Fitting a minibinder to a periplasmic heavy metal sensor

A surface that mixes oily side chains with charged ones poses an awkward problem. A binder has to cover the first kind without stranding the second away from water or crowding them with like charges. This site, on a periplasmic heavy metal sensor from a Bacteroidales bacterium, is such a surface, and our starting point is a helical binder of 64 residues.

The target sequence is MRRSLLLIGFILGFLPLSWGYSYYSMQQKLSPEEFKQQQQEFMTKEASLTKKEASEFFPLFFELQDKKASLNRKTRLLFKRGEDVALSEKEYKTLLDELQDIRMQQAEVEKEYYKKFAKILSYEKIYRIQQAETKFHRQLLRGMHKHRRGRGRN

The starting binder is SESIVDALVKELAEKFGVDKSTVKEIKKVMKKYATDDNPEEFYQIFVYMAQNGVDLETILELLE

The two are predicted to dock like this:
């Protein structure tokens, strides 16, 4: 949608609460959906995914990312608990055991989805997807500087 | 500005539940990449990556 609010006001027979639309326009932040869309477009191009491959791959890819984010959060909360509260030796043992279990779950989840990806993509495309994901994240972070206009892809 | 960076770093640390040493690393990185024009853009990108399964150590390594 263009960020001009004049068209919306005309359709409603008067300007809507166009300050609400102006508020969104003035706070132009990329939504999570917009970041996901940019990521899909970038990775599709980098790995030469067909339209069918992309439509089947990305729902699984984002499902995987959600599971990884959940496990990463559990890890961070365990470390914070160990720092914020004096724990007994038994509680430290439980915390450390849980951290090891999470490390195993992270590997298991990635292996599970790798098998799902292999039903959709060639192994070469899976390899290229992994490279594209890392490159996308790096470009997002470096693109915050004005140098992204002249960025080289090494 | 510095005060905006400090507020965003505090919000990141609370949102992601990180220890004090990690807070210092986030602040150091954020000052490096977010002092130019738009620390809020850095915040949004950081949050996106973390919510989409990129672990905190990887985010920090990609910035170094």
């Amino acid at each position: 949608m263009r960020r001009s609010l004049l068209l919306i006001g005309f359709i409603l027979g008067f300007l809507p609460l166009s300050w609400g639309y102006s508020y969104y326009s003035m706070q132009q932040k990329l939504s999570p959906e917009e970041f996901k869309q940019q990521q899909q477009e970038f990775m599709t191009k980098e790995a030469s995914l067909t339209k069918k491959e992309a439509s089947e791959f990305f729902p699984l890819f984002f499902e995987l990312q959600d599971k990884k984010a959940s496990l990463n959060r559990k890890t961070r909360l365990l470390f914070k608990r160990g720092e914020d509260v004096a724990l007994s030796e038994k509680e430290y043992k439980t915390l450390l055991d849980e951290l090891q279990d999470i490390r195993m779950q992270q590997a298991e989840v990635e292996k599970e989805y790798y098998k799902k990806f292999a039903k959709i993509l060639s192994y070469e495309k899976i390899y290229r997807i992994q490279q594209a994901e890392t490159k996308f994240h790096r470009q997002l972070l470096r693109g915050m500087h004005k140098h992204r206009r002249g960025r080289g892809r090494n | 500005s510095e005060s905006i960076v400090d507020a965003l770093v505090k919000e990141l640390a609370e949102k992601f539940g990180v220890d004090k040493s990690t807070v210092k690393e986030i602040k150091k990185v954020m000052k490096k990449y977010a002092t130019d024009d738009n620390p809020e853009e850095f915040y949004q990108i950081f949050v996106y990556m973390a919510q989409n399964g990129v672990d905190l150590e990887t985010i920090l390594e990609l910035l170094e």

Every structure and binding effect here comes from computation, with nothing measured. Each variant is built from and compared with the best design so far, which I call the reference. Edits are always to the binder.

In the starting binder, Lys20 makes a backbone hydrogen bond to the target's Glu83, Ile45 rests against its Phe35, Leu140 and Met144, and Ala50 grazes its Ala69. Could Lys20Glu/Ile45Lys/Ala50Lys give a tighter hold? No, the predicted hold is looser, and no reliable pose emerges. A lysine among oily residues and a glutamate beside another glutamate are both plausible causes.

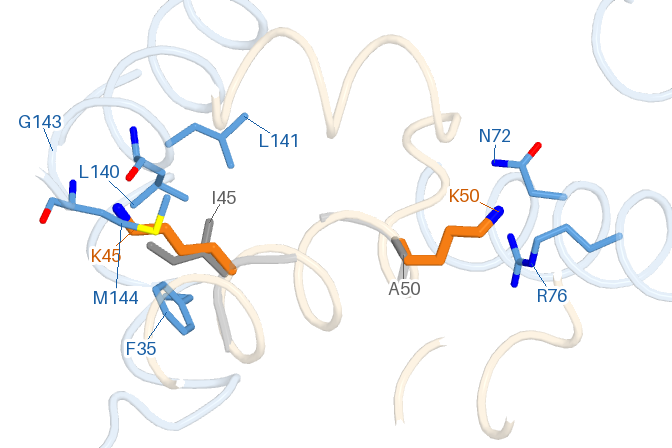
Ile45Lys/Ala50Lys laid onto the earlier pose near the target's Phe35, Arg76 and Met144, with old side chains gray, new ones orange and target residues blue. Here and below, any dashes link polar atoms that lie close in one sampled model; the text follows the consensus of the predictions, so the two can differ.

The binder's Met49 lies against the target's His137 and Leu141, while Gly53 hydrogen bonds through its backbone to the target's Asn72. If Met49His/Gly53Asp were built, would it beat the reference? Probably not; it is predicted to fall short, and its placement is uncertain. Histidine may cover leucine less well than flexible methionine does, or the loop may lack room for aspartate.

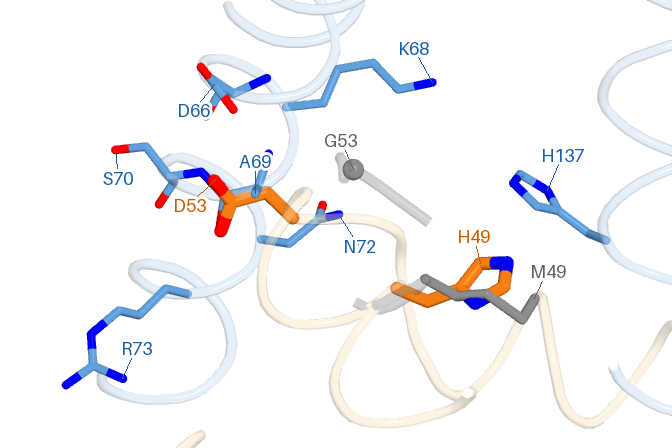
Met49His/Gly53Asp laid onto the earlier pose, near the target's Ala69, Asn72 and His137.

In the binder's fourth helix, Leu62 touches the target's Arg138 and Leu141. Is the binder worse after Leu62Met? No, it is predicted to bind about the same, so the reference stands. The pose shifts, Met62 keeps only the Leu141 contact, and the binder's Asn52 meets the target's Gln65. Either hydrophobic side chain seems adequate here.

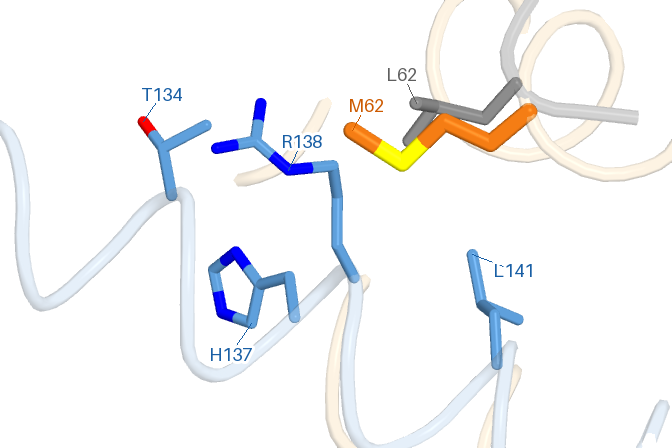
Leu62Met beside the target's His137, Arg138 and Leu141.

Glu41, in the binder's third helix, leans on the target's Met144. Could reversing its charge with Glu41Lys tighten the hold? No, the modelled hold stays similar, and the edit is left behind. The lysine only brushes the target's Gly143 and Met144, suggesting that charge matters little at this spot.

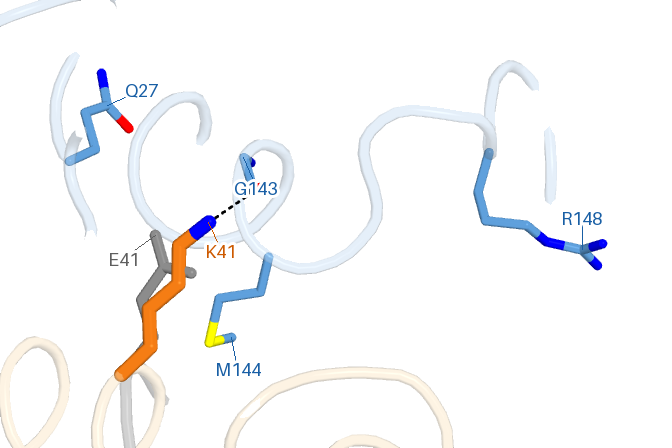
Glu41Lys near the target's Gly143, Met144 and Arg148.

The binder's loop residue Asp37 has no steady partner, whereas Ile45 sits on the target's Phe35, Leu140 and Met144. Would Asp37Trp/Ile45Leu beat the reference? Probably not; it is computed to bind worse, with no dependable pose. Leucine branches differently from isoleucine and might fit less well, but the bulky tryptophan could equally be responsible.

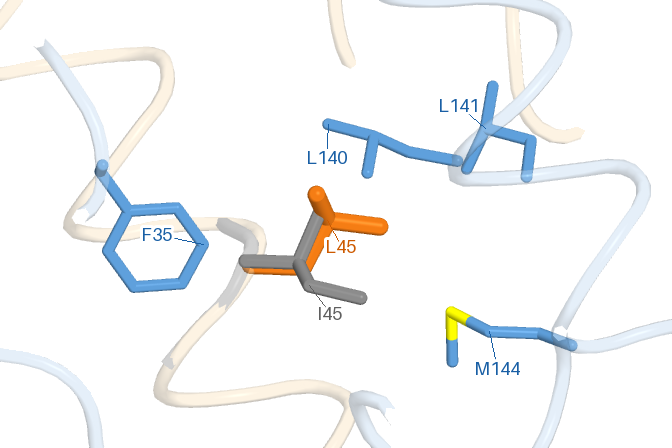
Ile45Leu among the target's Phe35, Leu140, Leu141 and Met144.

The binder's Asp19 presses against the target's Glu83, acid against acid. Its Glu11 has no lasting contact, and Leu62 still touches the target's Arg138 and Leu141. Does Glu11Lys/Asp19Ser/Leu62Met make a worse binder? No, it is predicted to bind better and becomes the reference.

Ser19 touches the target's Lys80 and hydrogen bonds to its Glu83. The binder's Ser21 also bonds to Glu83, and Lys20 gains a backbone bond to the target's Asp84. Met62 adds the target's His137, while Lys11 stays uninvolved. Relief of charge repulsion is the likeliest explanation, since Leu62Met alone changed little, though Asp19Ser is not tested by itself.

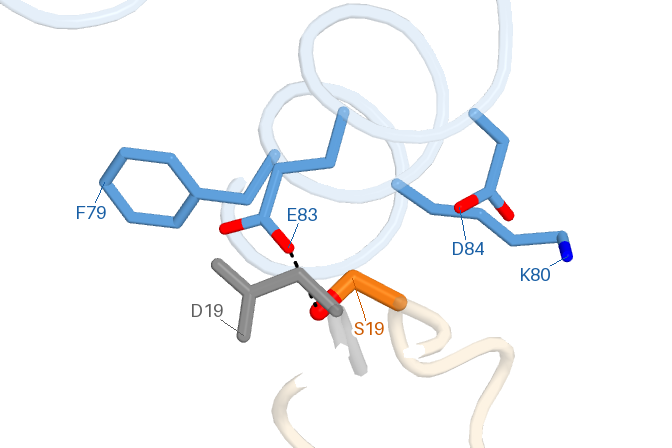
Asp19Ser beside the target's Lys80, Glu83 and Asp84.

The binder's Val18 skims the target's Arg76, Lys80 and Asp84, Phe42 lies on its Met144, and Val54 touches its His137. Could Val18Asn/Phe42Arg/Val54Leu strengthen the hold? No, the predicted hold is far looser, and the model cannot settle on a pose. Swapping an aromatic ring for a charge beside methionine looks costly, although the other edits may contribute.

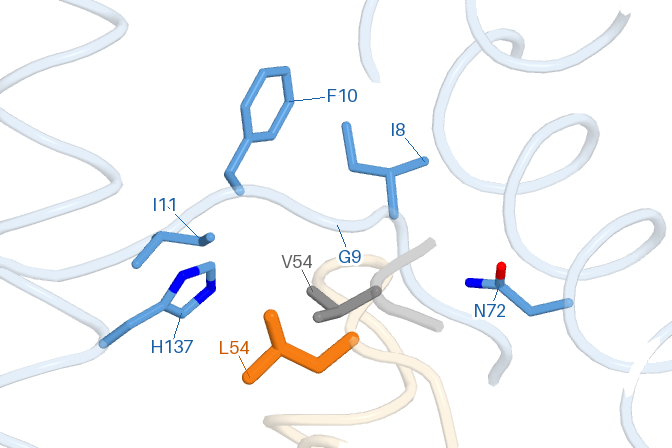
Val54Leu with the target's Asn72 and His137.

The binder's small Ala50 only just reaches the target's Ala69. Would an Ala50Ile variant outdo the reference? Most likely, yes: it is predicted to bind better and takes over as the reference. Ile50 brushes the target's Ala69 and Arg76, while the binder's Asn52 loses hydrogen bonds to the target's Gln39 and His137 and its contact with Gln65. Isoleucine may fill spare space, but the contacts do not really explain the gain.

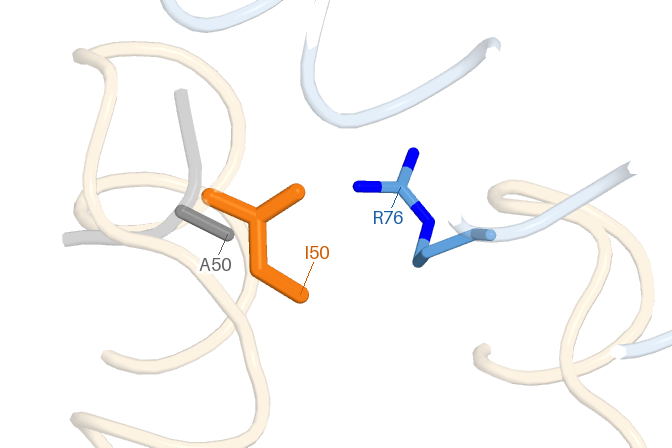
Ala50Ile next to the target's Arg76.

Besides Ile50's light touch on the target's Ala69 and Arg76, the binder has Met62 against the target's His137, Arg138 and Leu141, and Leu63 against that same leucine. Is it a worse binder after Ile50Glu/Met62Gln/Leu63Glu? Yes, it is predicted to bind far worse, with no trustworthy pose. Three hydrophobic side chains turn polar together, probably stripping the cover from Leu141 and perhaps weakening the binder's own core.

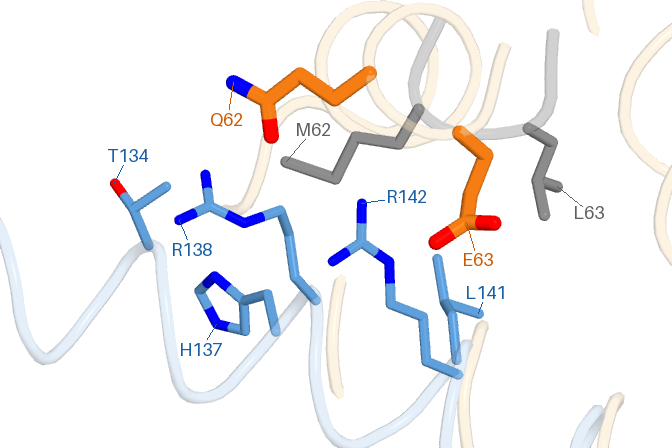
Met62Gln/Leu63Glu near the target's His137, Arg138 and Leu141.

In the reference, Ser19 bonds to the target's Glu83, Ile50 grazes its Ala69 and Arg76, and Met62 spans its His137, Arg138 and Leu141. Could restoring the original residues with Ser19Asp/Ile50Ala/Met62Leu tighten the hold? No, the computed hold is much looser and the pose is unresolved. This variant is the starting binder plus Lys11, so that lysine cannot sustain the gains alone. Renewed repulsion from Glu83 and the loss of isoleucine probably both count.

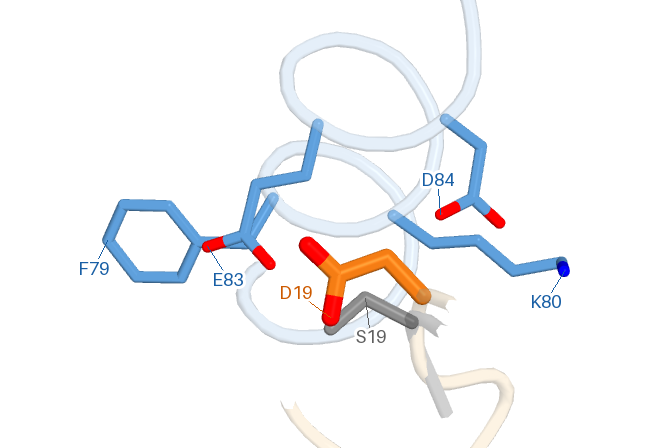
Ser19Asp laid onto the earlier pose, beside the target's Lys80, Glu83 and Asp84.

The binder's Phe42 covers the target's Met144, Gly53 bonds through its backbone to the target's Asn72, and Asp55 lightly touches that asparagine. Would Phe42His/Gly53Phe/Asp55Ser beat the reference? Probably not; it is predicted to fall far short, and no convincing pose appears. Both replacements of Phe42, like both of Gly53, have now come in weaker variants. The oily ring and the compact, flexible glycine may each matter, but neither is changed alone.

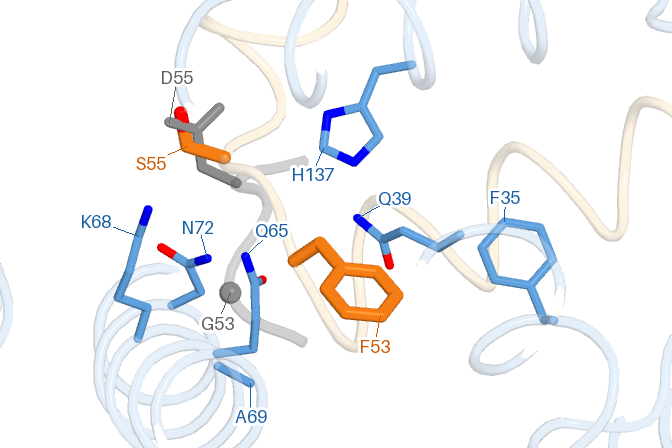
Gly53Phe/Asp55Ser near the target's Lys68, Ala69 and Asn72.

The binder's Asp37 now skims the target's Met26 and Arg148, and Gln44 rests on its Leu30. Is the binder worse after Asp37Tyr/Gln44Gly? Yes, it is predicted to bind worse. Tyr37 reaches the target's Met144, and the binder's Glu41 and Tyr48 pick up the target's Gln28 and Phe136 respectively, but Gly44 holds on to nothing. Glycine may also loosen the helix, enough to outweigh the added contacts, or an aromatic residue may be unwelcome at position 37.

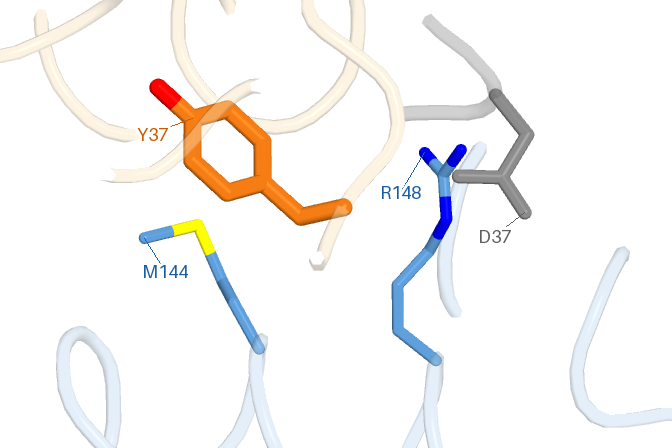
Asp37Tyr near the target's Met144 and Arg148, with the old binder laid onto the new pose.

Next along the binder's loop, Asn38 has no consistent contact with the target. Could Asn38Lys improve the hold? No, the predicted hold stays similar, and the reference is unchanged. Lys38 grazes the target's His147, and the binder's Ile59 meets the target's Leu141. Position 38 seems too peripheral for this swap to matter.

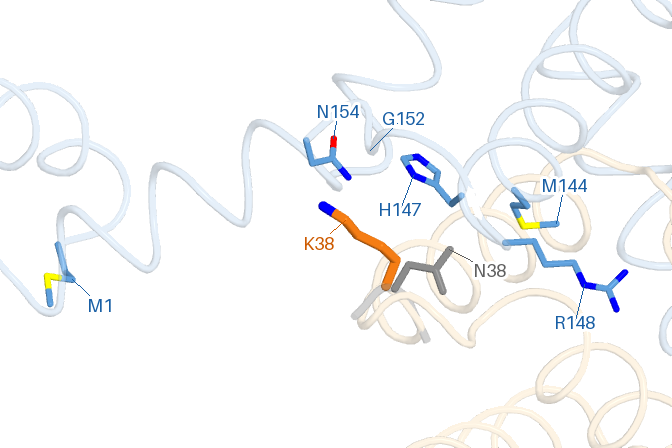
Asn38Lys near the target's Met144, His147 and Arg148.

The binder's Ser19 touches the target's Lys80 and bonds to its Glu83, while Pro39 has no steady partner. If Ser19Ile/Pro39Asp were built, would it beat the reference? Probably not; they are predicted to be even, so the reference stays.

Ile19 lies against the target's Phe79, Lys80 and Glu83, and Asp39 makes no lasting contact. The binder's Ile59 again meets the target's Leu141, but both its Ser19 and Ser21 hydrogen bonds to Glu83 disappear, as does Lys20's packing against the target's Asp84. Hydrophobic contact may compensate, which suggests that avoiding a negative charge at position 19 matters more than having serine.

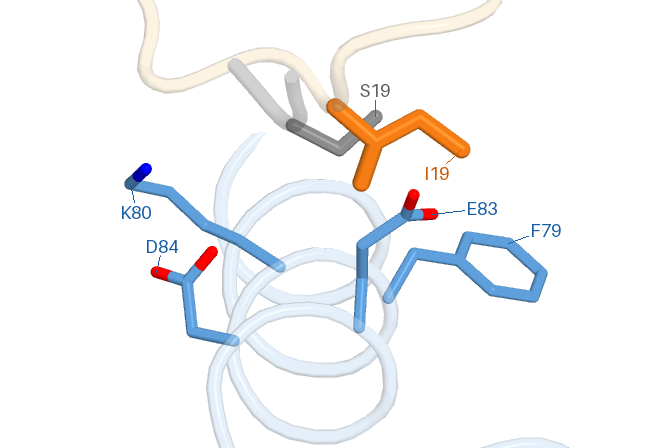
Ser19Ile beside the target's Phe79, Lys80 and Glu83.

The binder's Phe16 lies against the target's Arg76 and bonds to it through the backbone, while Val18 brushes the target's Lys80. Does Phe16Lys/Val18Asp make a worse binder? Yes, a far worse one by prediction. The pose shifts, leaving Lys16 and Asp18 just grazing the target's Leu77 and Arg73 respectively. The binder's Ser19 loses the target's Glu83 and Lys20 slips off its Asp84, though Gln44 gains a bond to the backbone of the target's Leu30. An aromatic face suits arginine's flat charged group, whereas lysine would repel it, so that swap is a plausible contributor.

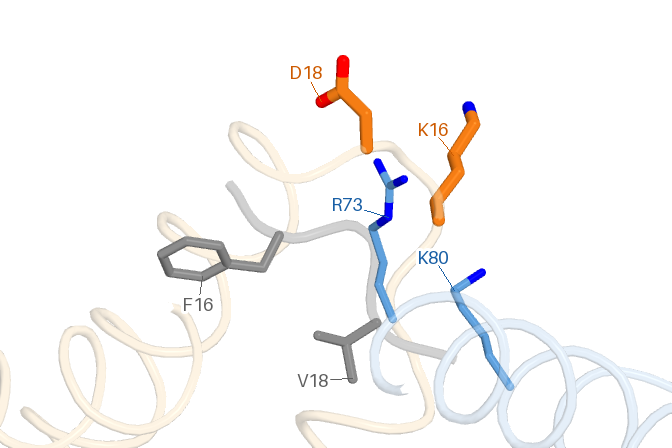
Phe16Lys/Val18Asp near the target's Arg73 and Lys80, with the old binder laid onto the new pose.

The binder's Glu41 currently touches the target's Leu30 and Met144. Could Glu41Val tighten the hold? No, the computed hold is similar, and glutamate stays. Val41 makes only glancing contact with the target's Gln27 and Gln28. With acidic, basic and hydrophobic residues all performing alike, this position appears to contribute little.

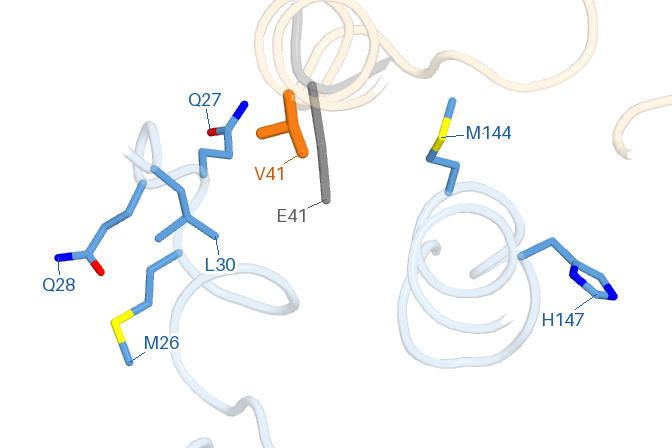
Glu41Val near the target's Gln27, Gln28, Leu30 and Met144.

The binder's Gln44 rests on the target's Leu30, and Tyr48 contacts the target's Phe35, Lys36 and Leu140 while hydrogen bonding to its Gln39. Would Gln44Asn/Tyr48Leu beat the reference? Most likely, yes: it is predicted to bind better and becomes the new reference.

Asn44 touches the target's Lys29 and bonds to the backbone of its Leu30, while Leu48 nestles against the target's Leu30, Pro32 and Phe35. The binder's Ile45 loses Phe35, but its Met49 and Asn52 both reach that ring, and Asn52 bonds to the target's Lys36. Two smaller side chains may let the helix settle more snugly, although their effects cannot be separated.

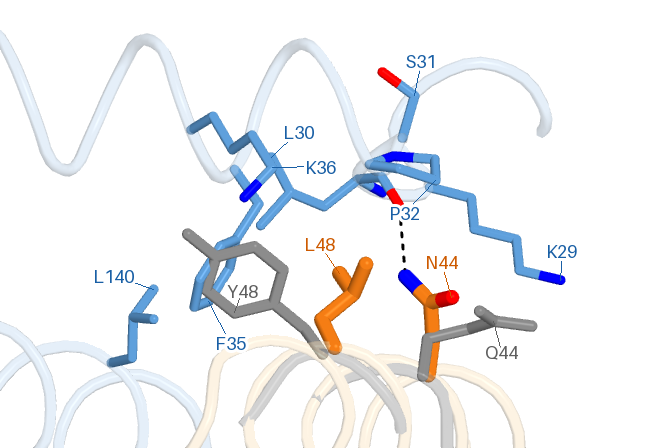
Gln44Asn/Tyr48Leu among the target's Lys29, Leu30, Pro32 and Phe35.

The binder's Ile45 now rests on just the target's Met144. Is the binder worse after Ile45Val? No, it is predicted to bind about the same, and isoleucine is kept. Val45 touches the target's Leu140 and Met144, and the binder's Phe42 gains the target's His145. Valine shares isoleucine's branching close to the backbone, which may explain why it fits.

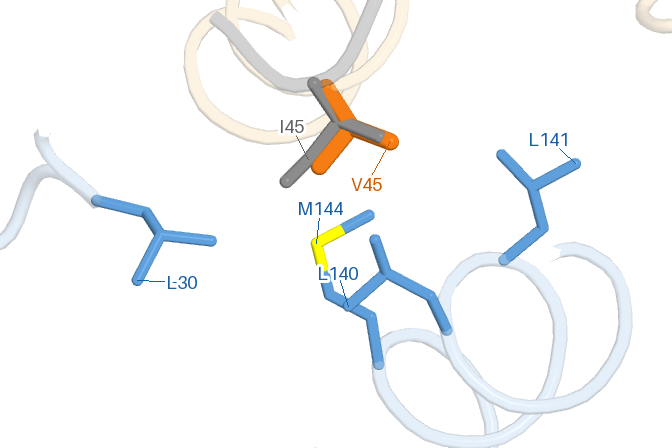
Ile45Val near the target's Leu140, Leu141 and Met144.

The best design overall carries Glu11Lys/Asp19Ser/Gln44Asn/Tyr48Leu/Ala50Ile/Leu62Met. It is predicted to bind far better than the starting binder, and its modelled interface is a confident one.

The final sequence is SESIVDALVKKLAEKFGVSKSTVKEIKKVMKKYATDDNPEEFYNIFVLMIQNGVDLETILEMLE

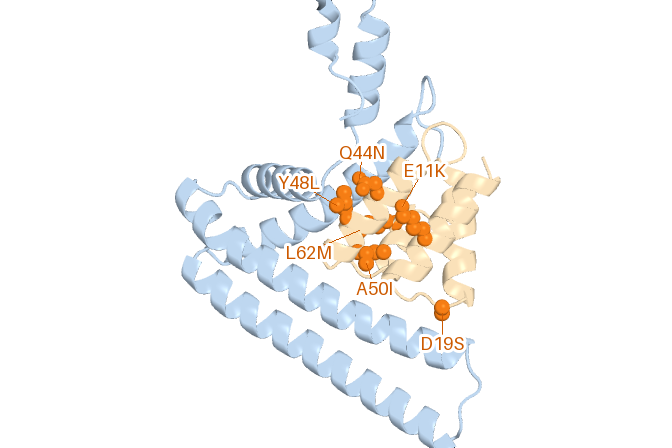
The final complex, with the target pale blue, the binder pale orange and side chains that differ from the start as orange spheres.

So what does this target want? The predictions favor hydrophobic cover for its oily residues: Phe42 and isoleucine or valine at 45 over its Met144, Leu48 and Met49 around its Phe35, and Met49, Ile59, Met62 and Leu63 around its Leu141. They also favor isoleucine over alanine at binder position 50, for reasons that remain unclear.

Around that cover, the favored binder sets Phe16 against the target's Arg76 and an uncharged residue at 19 beside its Glu83. Asn44, Asn52 and Gly53 supply hydrogen bonds to the target's Leu30 backbone, Lys36 and Asn72 respectively. Binder positions 38 and 41 look forgiving.

The predictions argue against an acid at binder position 19, charged or polar replacements in the hydrophobic contacts, and giving up Gly53. Those warnings come from combined edits, so they are firmer as a pattern than for any single residue.